# Editing a nanobody against a putative pre-16S rRNA nuclease

The nanobody covered a surface of the putative pre-16S rRNA nuclease made up of the chain's N-terminus, a largely hydrophobic loop leading into a strand, and the end of the C-terminal helix. All structures and changes in binding described here were computed, and none was observed in an experiment.

Target sequence: MLDGRIMGLDVGDKTIGVAVSDLMGLTAQGVKTIKRVGKKKDIEELKAIIKEKQVNKIVSGLPKNMNGTLGPQGEKVIKFCELVKAETGIDVEFWDERLSTVAAERSLLEADVSRQKRKKVIDMLAAVIILQGYLDFKINS

Starting nanobody, numbered sequentially rather than by an antibody scheme: QLQLVESGGGLVQAGGSMRLSCAASRNIINYYMGWHRQAPGKQRELVAKIVNGRGDYADSVKGRFTISRDNTKNTVYLQMNSLKVEDTAVYYCAAALKRSGEMYWGQGTQVTVSS

Co-folded model of the target and the binder:
Amino acid sequence: MLDGRIMGLDVGDKTIGVAVSDLMGLTAQGVKTIKRVGKKKDIEELKAIIKEKQVNKIVSGLPKNMNGTLGPQGEKVIKFCELVKAETGIDVEFWDERLSTVAAERSLLEADVSRQKRKKVIDMLAAVIILQGYLDFKINS
Amino acid sequence: QLQLVESGGGLVQAGGSMRLSCAASRNIINYYMGWHRQAPGKQRELVAKIVNGRGDYADSVKGRFTISRDNTKNTVYLQMNSLKVEDTAVYYCAAALKRSGEMYWGQGTQVTVSS
Repeated sequence: MLDGRIMGLDVGDKTIGVAVSDLMGLTAQGVKTIKRVGKKKDIEELKAIIKEKQVNKIVSGLPKNMNGTLGPQGEKVIKFCELVKAETGIDVEFWDERLSTVAAERSLLEADVSRQKRKKVIDMLAAVIILQGYLDFKINS
Repeated sequence: QLQLVESGGGLVQAGGSMRLSCAASRNIINYYMGWHRQAPGKQRELVAKIVNGRGDYADSVKGRFTISRDNTKNTVYLQMNSLKVEDTAVYYCAAALKRSGEMYWGQGTQVTVSS
């Protein structure tokens, strides 16, 4: 198992939240929120993080309707992640954040952010919650 | 800052055994503990970690290596059995702070397995 980090993504219309794991794959840490300006430039920012953090796997949140079907936002996320895989060569696995206690963890992380919290910080924390849910599932399965 | 010091490395013949120790400068209860190694000219790799009281191992060492910890002595061990020449590497003790994932590393101990 070569040393490498797992990157977590929260892909939105205007921003991408980014988190990475530690080198033992146990805890998620926030990296940044990317302000989207275009798919090519967005992916170049992701490539820089991938190189800097030694990323070898990507996990992305995937929004779904309550009945488990894929909506328009989920389709946009899949298309973006297909381009990420094509441009980076790194596999992207999708994670349904409802498979963990993500809401409770997100609430605790938001409480740790100061009253002057920013939109970028909140989006980054969403990526942390997605990645931590994935890591916790892999550890316990 | 947490400091980690490895010991127990050295030269051993293939098929032999060796036990590495990692002494921590403070209580390790709030850290995930593991062992990594780096062979000459290769990337460093995770060898073993302790998760929820059990060892988790790289496929290359599973069944031959055993990780354990003694929180009362702030020490982590790696028992290495049936050693192979490909196990030759510098072995690093690693800790990840549970709350943040911040990594702490020892200076490493050399393990050389001769045929």

At the start, the binder's Y32, K49, V51 and M103 gathered around M24, L26 and T27 of the target loop, and its S100 made a backbone hydrogen bond to target Q29. Binder framework residues H36, R44 and L46 held the target's N-terminus around D3, while V51 and R54 in CDR2 reached target I139. This design was the first reference, meaning the best design so far, from which each trial was made.

Trial 1. For the Y32->K + R99->T variant, we'd expect binding to be far weaker than the reference's. In CDR1, Y32 had rested against target L26 and T27, whereas R99 in CDR3 had no lasting contact. The variant could not be placed reliably on the target. Loss of the aromatic ring seemed the likelier cause, although this trial did not separate the edits.

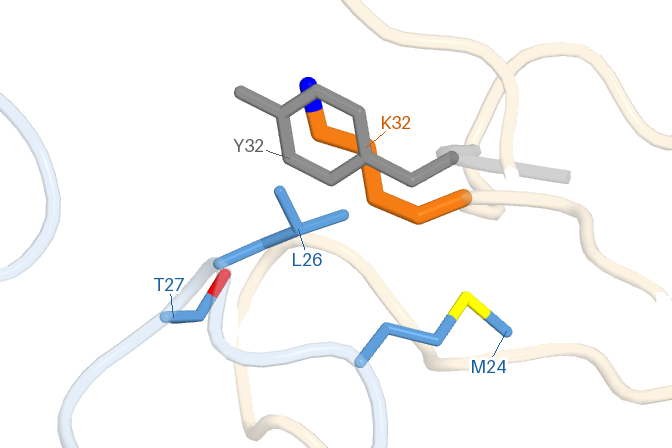
Y32->K beside target M24, L26 and T27, with the old side chain gray, the new one orange and target residues blue, as in every close-up. Throughout, dashed lines are the polar contacts of just the one model drawn; the discussion ignores those that don't recur across predictions.

Trial 2. Predicted affinity after Y32->D stood far below that of the reference. Here the ring that had covered target L26 and T27 was the only thing changed, and no dependable binding arrangement emerged. Both charged replacements had now fared badly, suggesting that this partly nonpolar spot suited a ring better than a charge of either sign.

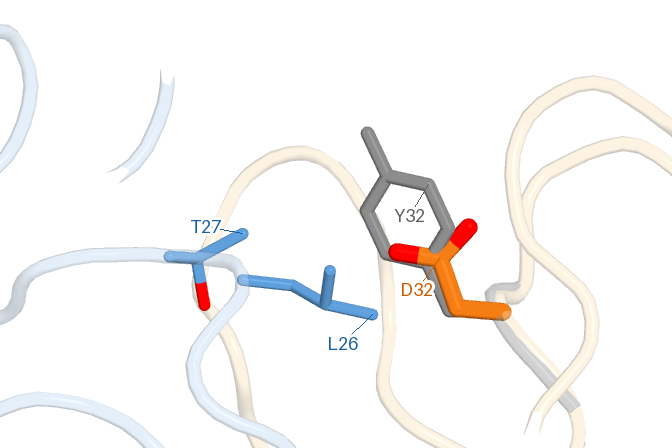
Y32->D with target L26 and T27, the variant superimposed on the earlier design's pose.

Trial 3. The modelled affinity conferred by I29->D + M103->E roughly equalled that of the reference, and neither edit was kept. Position 29 in CDR1 made no persistent contact in either form. In CDR3, M103 had touched target M24, while E103 formed a salt bridge with target R5, lay against D22 and L23, and hydrogen-bonded to the L23 backbone. The binder shifted, gaining contacts with target L2 and L23 as its Y32 left target T27. The new interactions may simply have offset the cost of taking a carboxylate out of water.

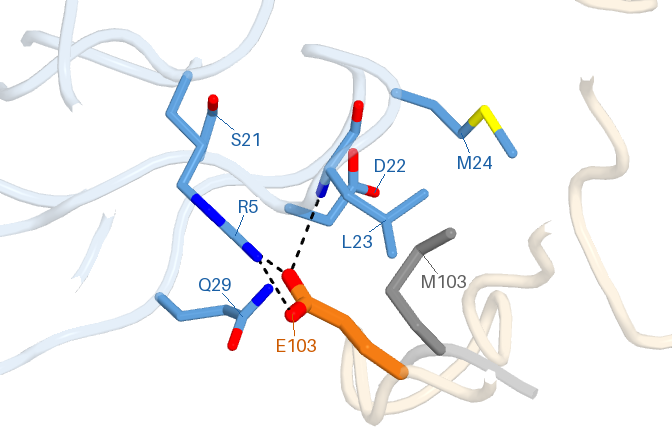
M103->E among target R5, S21, D22, L23, M24 and Q29.

Trial 4. Computed affinity for the target after S100->E + G101->K was reduced. In CDR3, the S100 backbone had bonded to target Q29, and G101 had grazed target D22, T27 and Q29. The variant's placement was too uncertain to interpret. Long, charged side chains may have disturbed a loop that approached the target with its backbone.

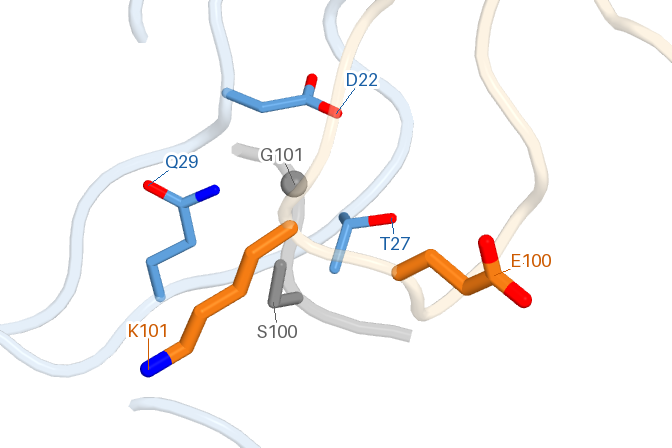
S100->E + G101->K near target D22, T27 and Q29.

Trial 5. From the prediction, it would seem that A96->L left affinity higher. This CDR3 alanine had scarcely reached target D22 and M24, but leucine settled against both and against L26. A larger side chain plausibly filled spare room, outweighing the loss of binder Y32's contact with target T27 and of binder S100's bond to target Q29. The variant became the reference.

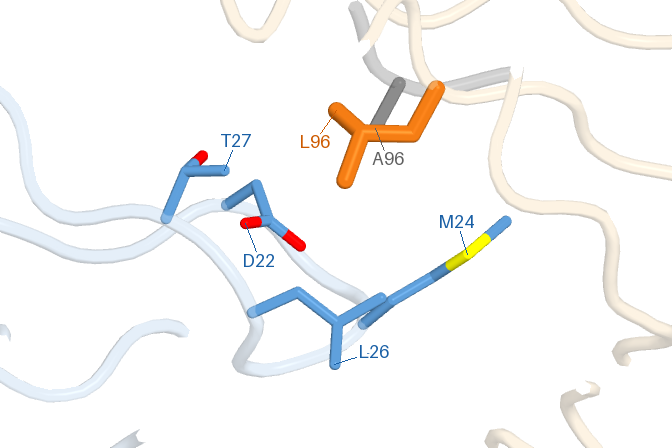
A96->L with target D22, M24, L26 and T27.

Trial 6. With G34->S, the binder was expected to bind less tightly. The CDR1 glycine had only brushed target M24. Serine pressed against that methionine, as binder Y32 now did, while binder L46 lost its hold on it. Glycine may have been useful for the space it left M24, a reminder that a new contact can displace an existing one.

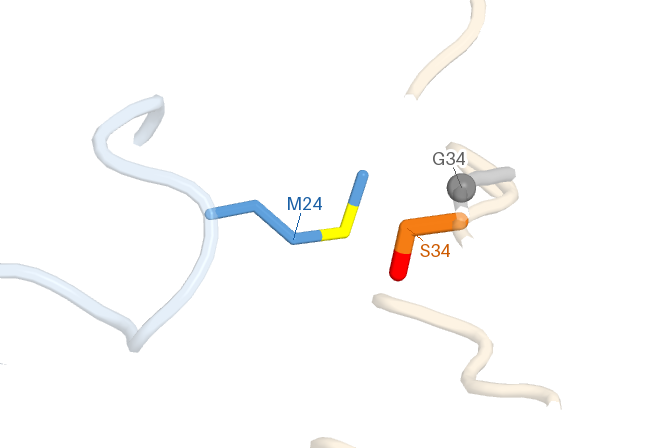
G34->S next to target M24.

Trial 7. For the M103->Y variant, we'd expect binding to be stronger than the reference's. In that reference, M103 lay against target L23 and M24, and tyrosine kept the same partners, so the contacts alone did not explain the gain. A broad, rigid ring might cover these hydrophobic residues better than a flexible methionine. The edit was carried forward alongside A96->L.

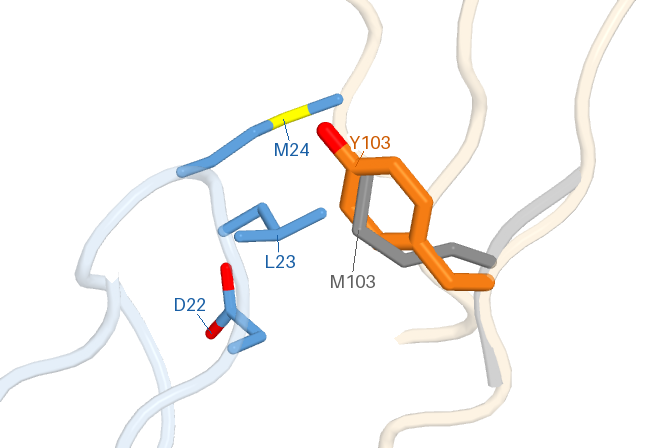
M103->Y beside target D22, L23 and M24.

Trial 8. Predicted affinity after Y103->R fell far below that of the reference. The ring over target L23 and M24 was gone, and the binder had no well-defined position. Because glutamate had been tolerated here in trial 3, where it paired with target R5, the sign of the charge may have mattered: R5 would tend to repel another arginine.

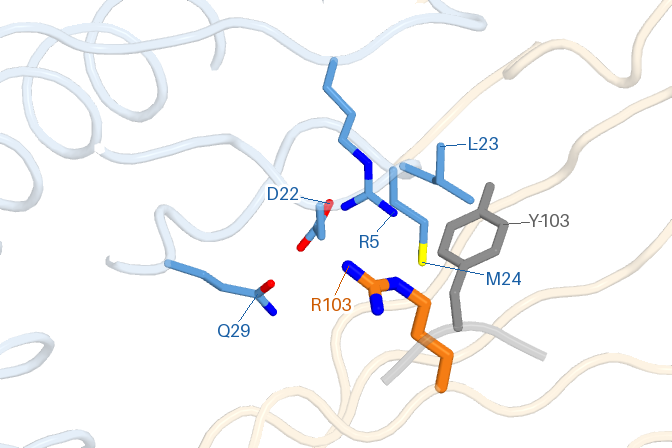
Y103->R with target R5, D22, L23, M24 and Q29.

Trial 9. The computed affinity conferred by L96->F trailed that of the reference by a wide margin. Phenylalanine still met target D22 and M24 but exchanged L26 for T27. The binder gained contacts elsewhere with target M1, D3 and T27, yet lost the backbone hydrogen bond that its G101 had been making to target Q29. The ring was probably too bulky to fit without disturbing CDR3.

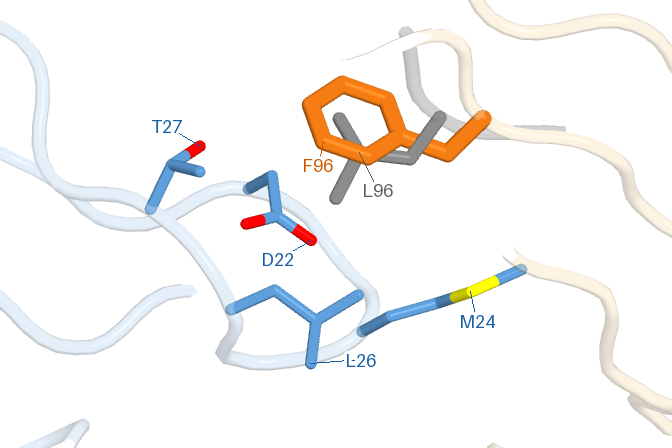
L96->F among target D22, M24, L26 and T27.

Trial 10. Modelled affinity for the target after A95->G + Y103->R was sharply reduced. In CDR3, A95 had made only glancing contact with target M24, while Y103 had covered target L23 and M24. No trustworthy complex emerged. The arginine had caused a large drop alone in trial 8, so the effect of glycine could not be judged.

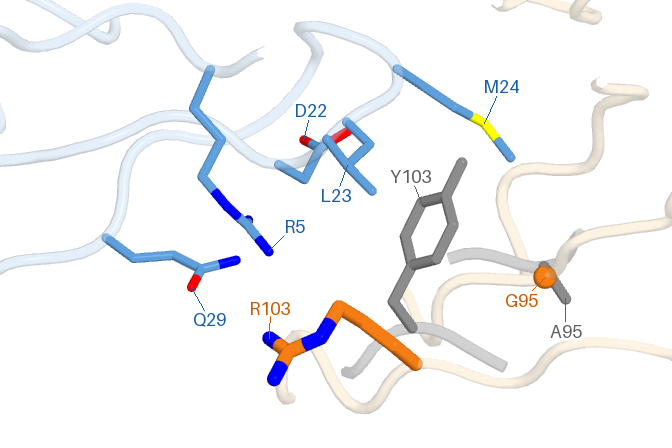
A95->G + Y103->R, overlaid on the earlier design's pose, with target R5, D22, L23, M24 and Q29.

Trial 11. It would seem that L96->T left predicted affinity about where it was, and leucine stayed in the reference. Threonine kept the contact with target D22 but gave up M24 and L26, and the backbone bond to target Q29 passed from binder G101 to S100. Leucine's longer hydrophobic reach therefore appeared dispensable when a compact, branched side chain took its place.

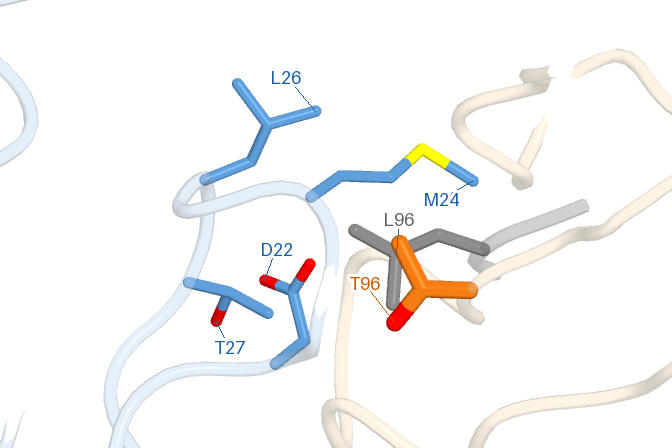
L96->T near target D22, M24, L26 and T27.

Trial 12. With L96->H, the binder was expected to bind much less tightly. Histidine touched target D22 and hydrogen-bonded to T27, but lost M24 and L26. Threonine had lost those same contacts at no evident cost, so the likelier problem was the feature histidine shared with phenylalanine, a rigid ring in a confined space.

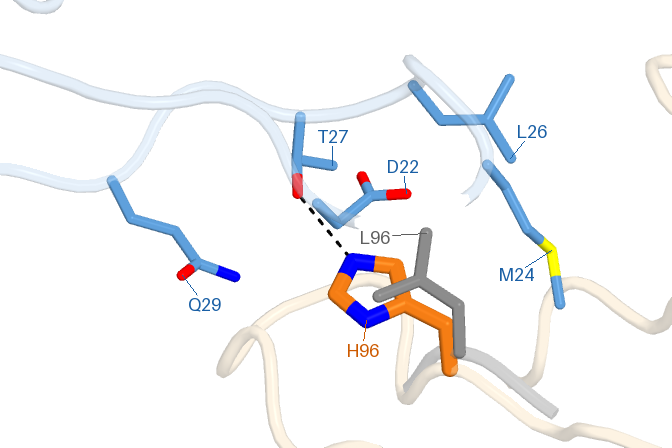
L96->H with target D22, M24, L26, T27 and Q29.

Trial 13. For the A94->L + A95->F variant, we'd expect binding to be far weaker than the reference's. Both alanines sat at the base of CDR3, just skimming target M24, and the variant's binding geometry was unresolved. The added bulk may have crowded that methionine or upset the nanobody's own packing, and either edit could have been responsible.

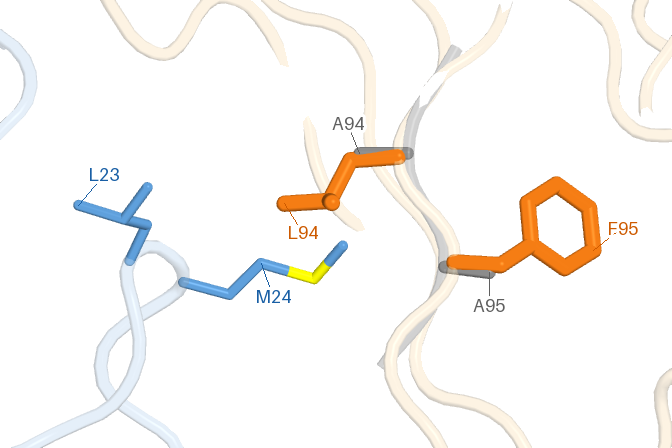
A94->L + A95->F, superimposed on the earlier design's pose, beside target L23 and M24.

Trial 14. Computed affinity after L96->F + Y103->L stood far below that of the reference. Together, L96 and Y103 had covered target D22, L23, M24 and L26, but their replacements could not be located with any certainty. Phenylalanine alone had been very costly in trial 9, so this result said little about leucine at binder position 103.

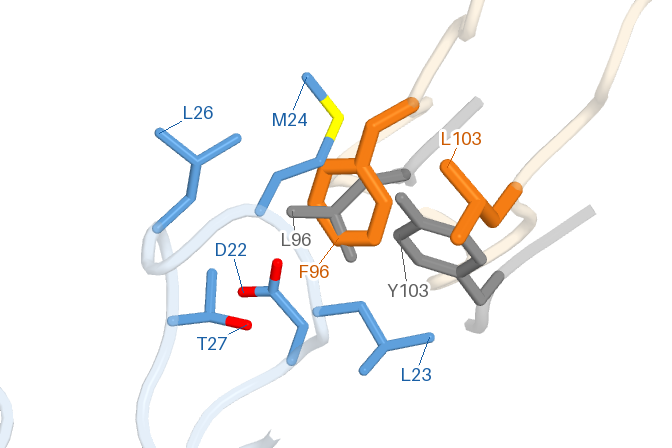
L96->F + Y103->L with target D22, L23, M24, L26 and T27.

Trial 15. The predicted affinity conferred by L96->V + Y103->V lagged far behind that of the reference. Both edits shortened side chains that had flanked target M24, and no reliable complex was obtained. Since threonine, which resembles valine in shape, had been tolerated at 96, suspicion fell on removing the tyrosine from target L23 and M24, though that edit was not isolated.

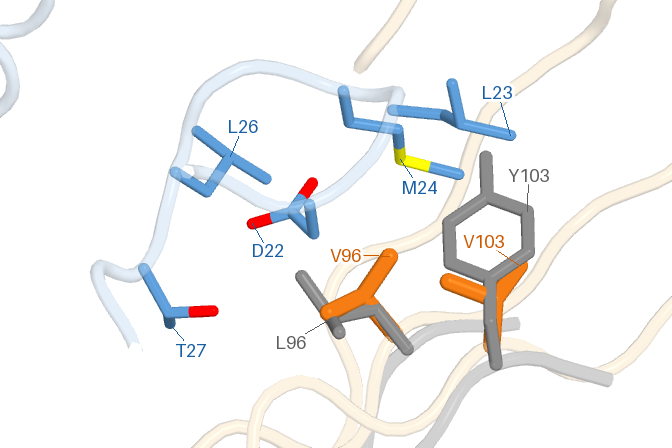
L96->V + Y103->V beside target D22, L23, M24, L26 and T27.

Trial 16. Modelled affinity for the target after L96->V + L97->N was improved, and both edits entered the reference. Valine retained target D22 while releasing M24 and L26. Next to it in CDR3, N97 lightly touched target T27, whereas L97 had had no stable partner. Binder Y32 regained target T27, and binder L46 met target M1. Around target D3, however, the binder's H36 lost its hydrogen bond, R44 lost its packing and backbone bond, and E45 brought a like charge close. These mixed changes did not clearly explain the gain, and neither edit could take sole credit.

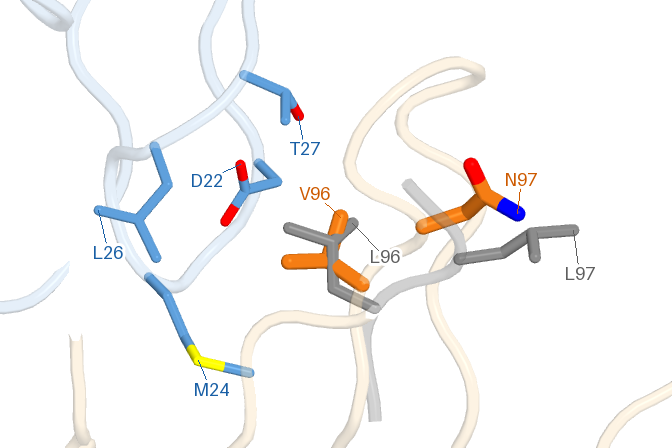
L96->V + L97->N near target D22, M24, L26 and T27.

Trial 17. It would seem that K49->S left computed affinity far lower. This CDR2 lysine had lain against target M1 and M24 and donated a hydrogen bond to the M24 backbone. Serine kept only the packing against M24, and the binder sat differently on the target. Lysine offers a long hydrocarbon stem with a donor at its tip, and serine was presumably too short to do both jobs.

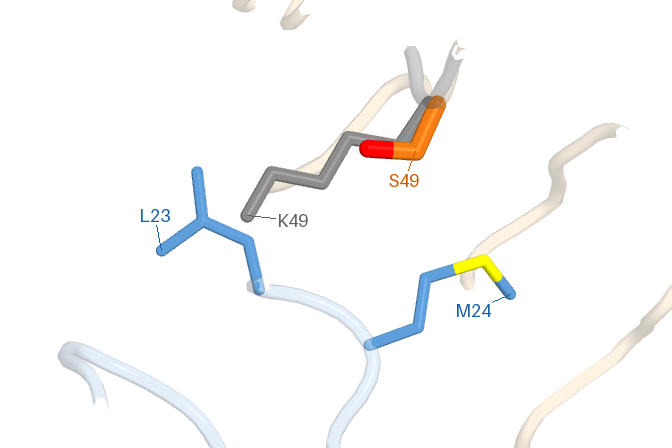
K49->S with target L23 and M24, the old binder superimposed on the new pose.

Trial 18. With G101->L, the binder was expected to bind far less tightly. Glycine's backbone hydrogen bond to target Q29 gave way to leucine packing against target T27 and Q29. The contacts around target D3 returned to their earlier form, while binder Y32 left target T27 and binder L46 left target M1. Glycine may have allowed a turn or close approach that a larger residue could not, which would also fit trial 4.

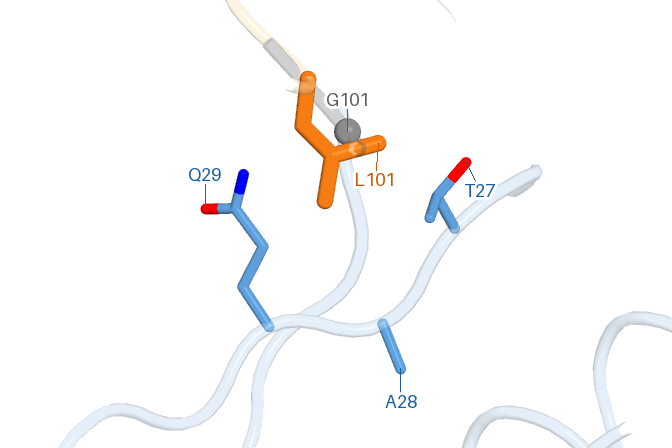
G101->L beside target T27, A28 and Q29.

The best design overall came from trial 16 and differed from the start by A96->V + L97->N + M103->Y. It was predicted to bind far more strongly than the starting nanobody, with a confidently modelled interface.

Final sequence: QLQLVESGGGLVQAGGSMRLSCAASRNIINYYMGWHRQAPGKQRELVAKIVNGRGDYADSVKGRFTISRDNTKNTVYLQMNSLKVEDTAVYYCAAVNKRSGEYYWGQGTQVTVSS

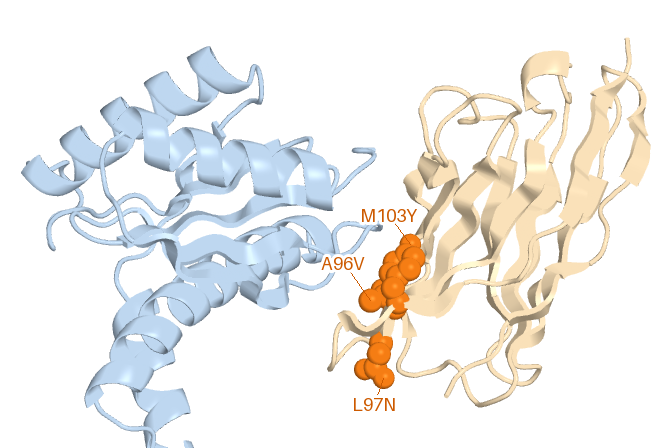
The whole final complex, with the target pale blue, the binder pale orange and the side chains that differ from the start as orange spheres.

Against this target, the predictions favored a close fit around its loop from D22 to T27. That fit rested on binder Y103 over target D22, L23 and M24, binder Y32 over target L26 and T27, and the long binder K49 reaching the target M24 backbone. Binder position 96 did best with a modest, branched side chain against target D22: leucine and threonine were comparable, and valine paired with N97 came out ahead. Glycine was preferred at binder position 34, beside target M24, and at 101, whose backbone joined that of S100 in bonding to target Q29. The binder's L46, V51, D56 and W105 also touched the target in the final complex, but were never varied.

The predictions disfavored a charge at binder position 32, arginine at 103, a ring at 96, serine at 34 or 49, leucine at 101, and enlarging 94 and 95 together. Around this target loop, side chains sized to the available space appeared to count for more than added contacts.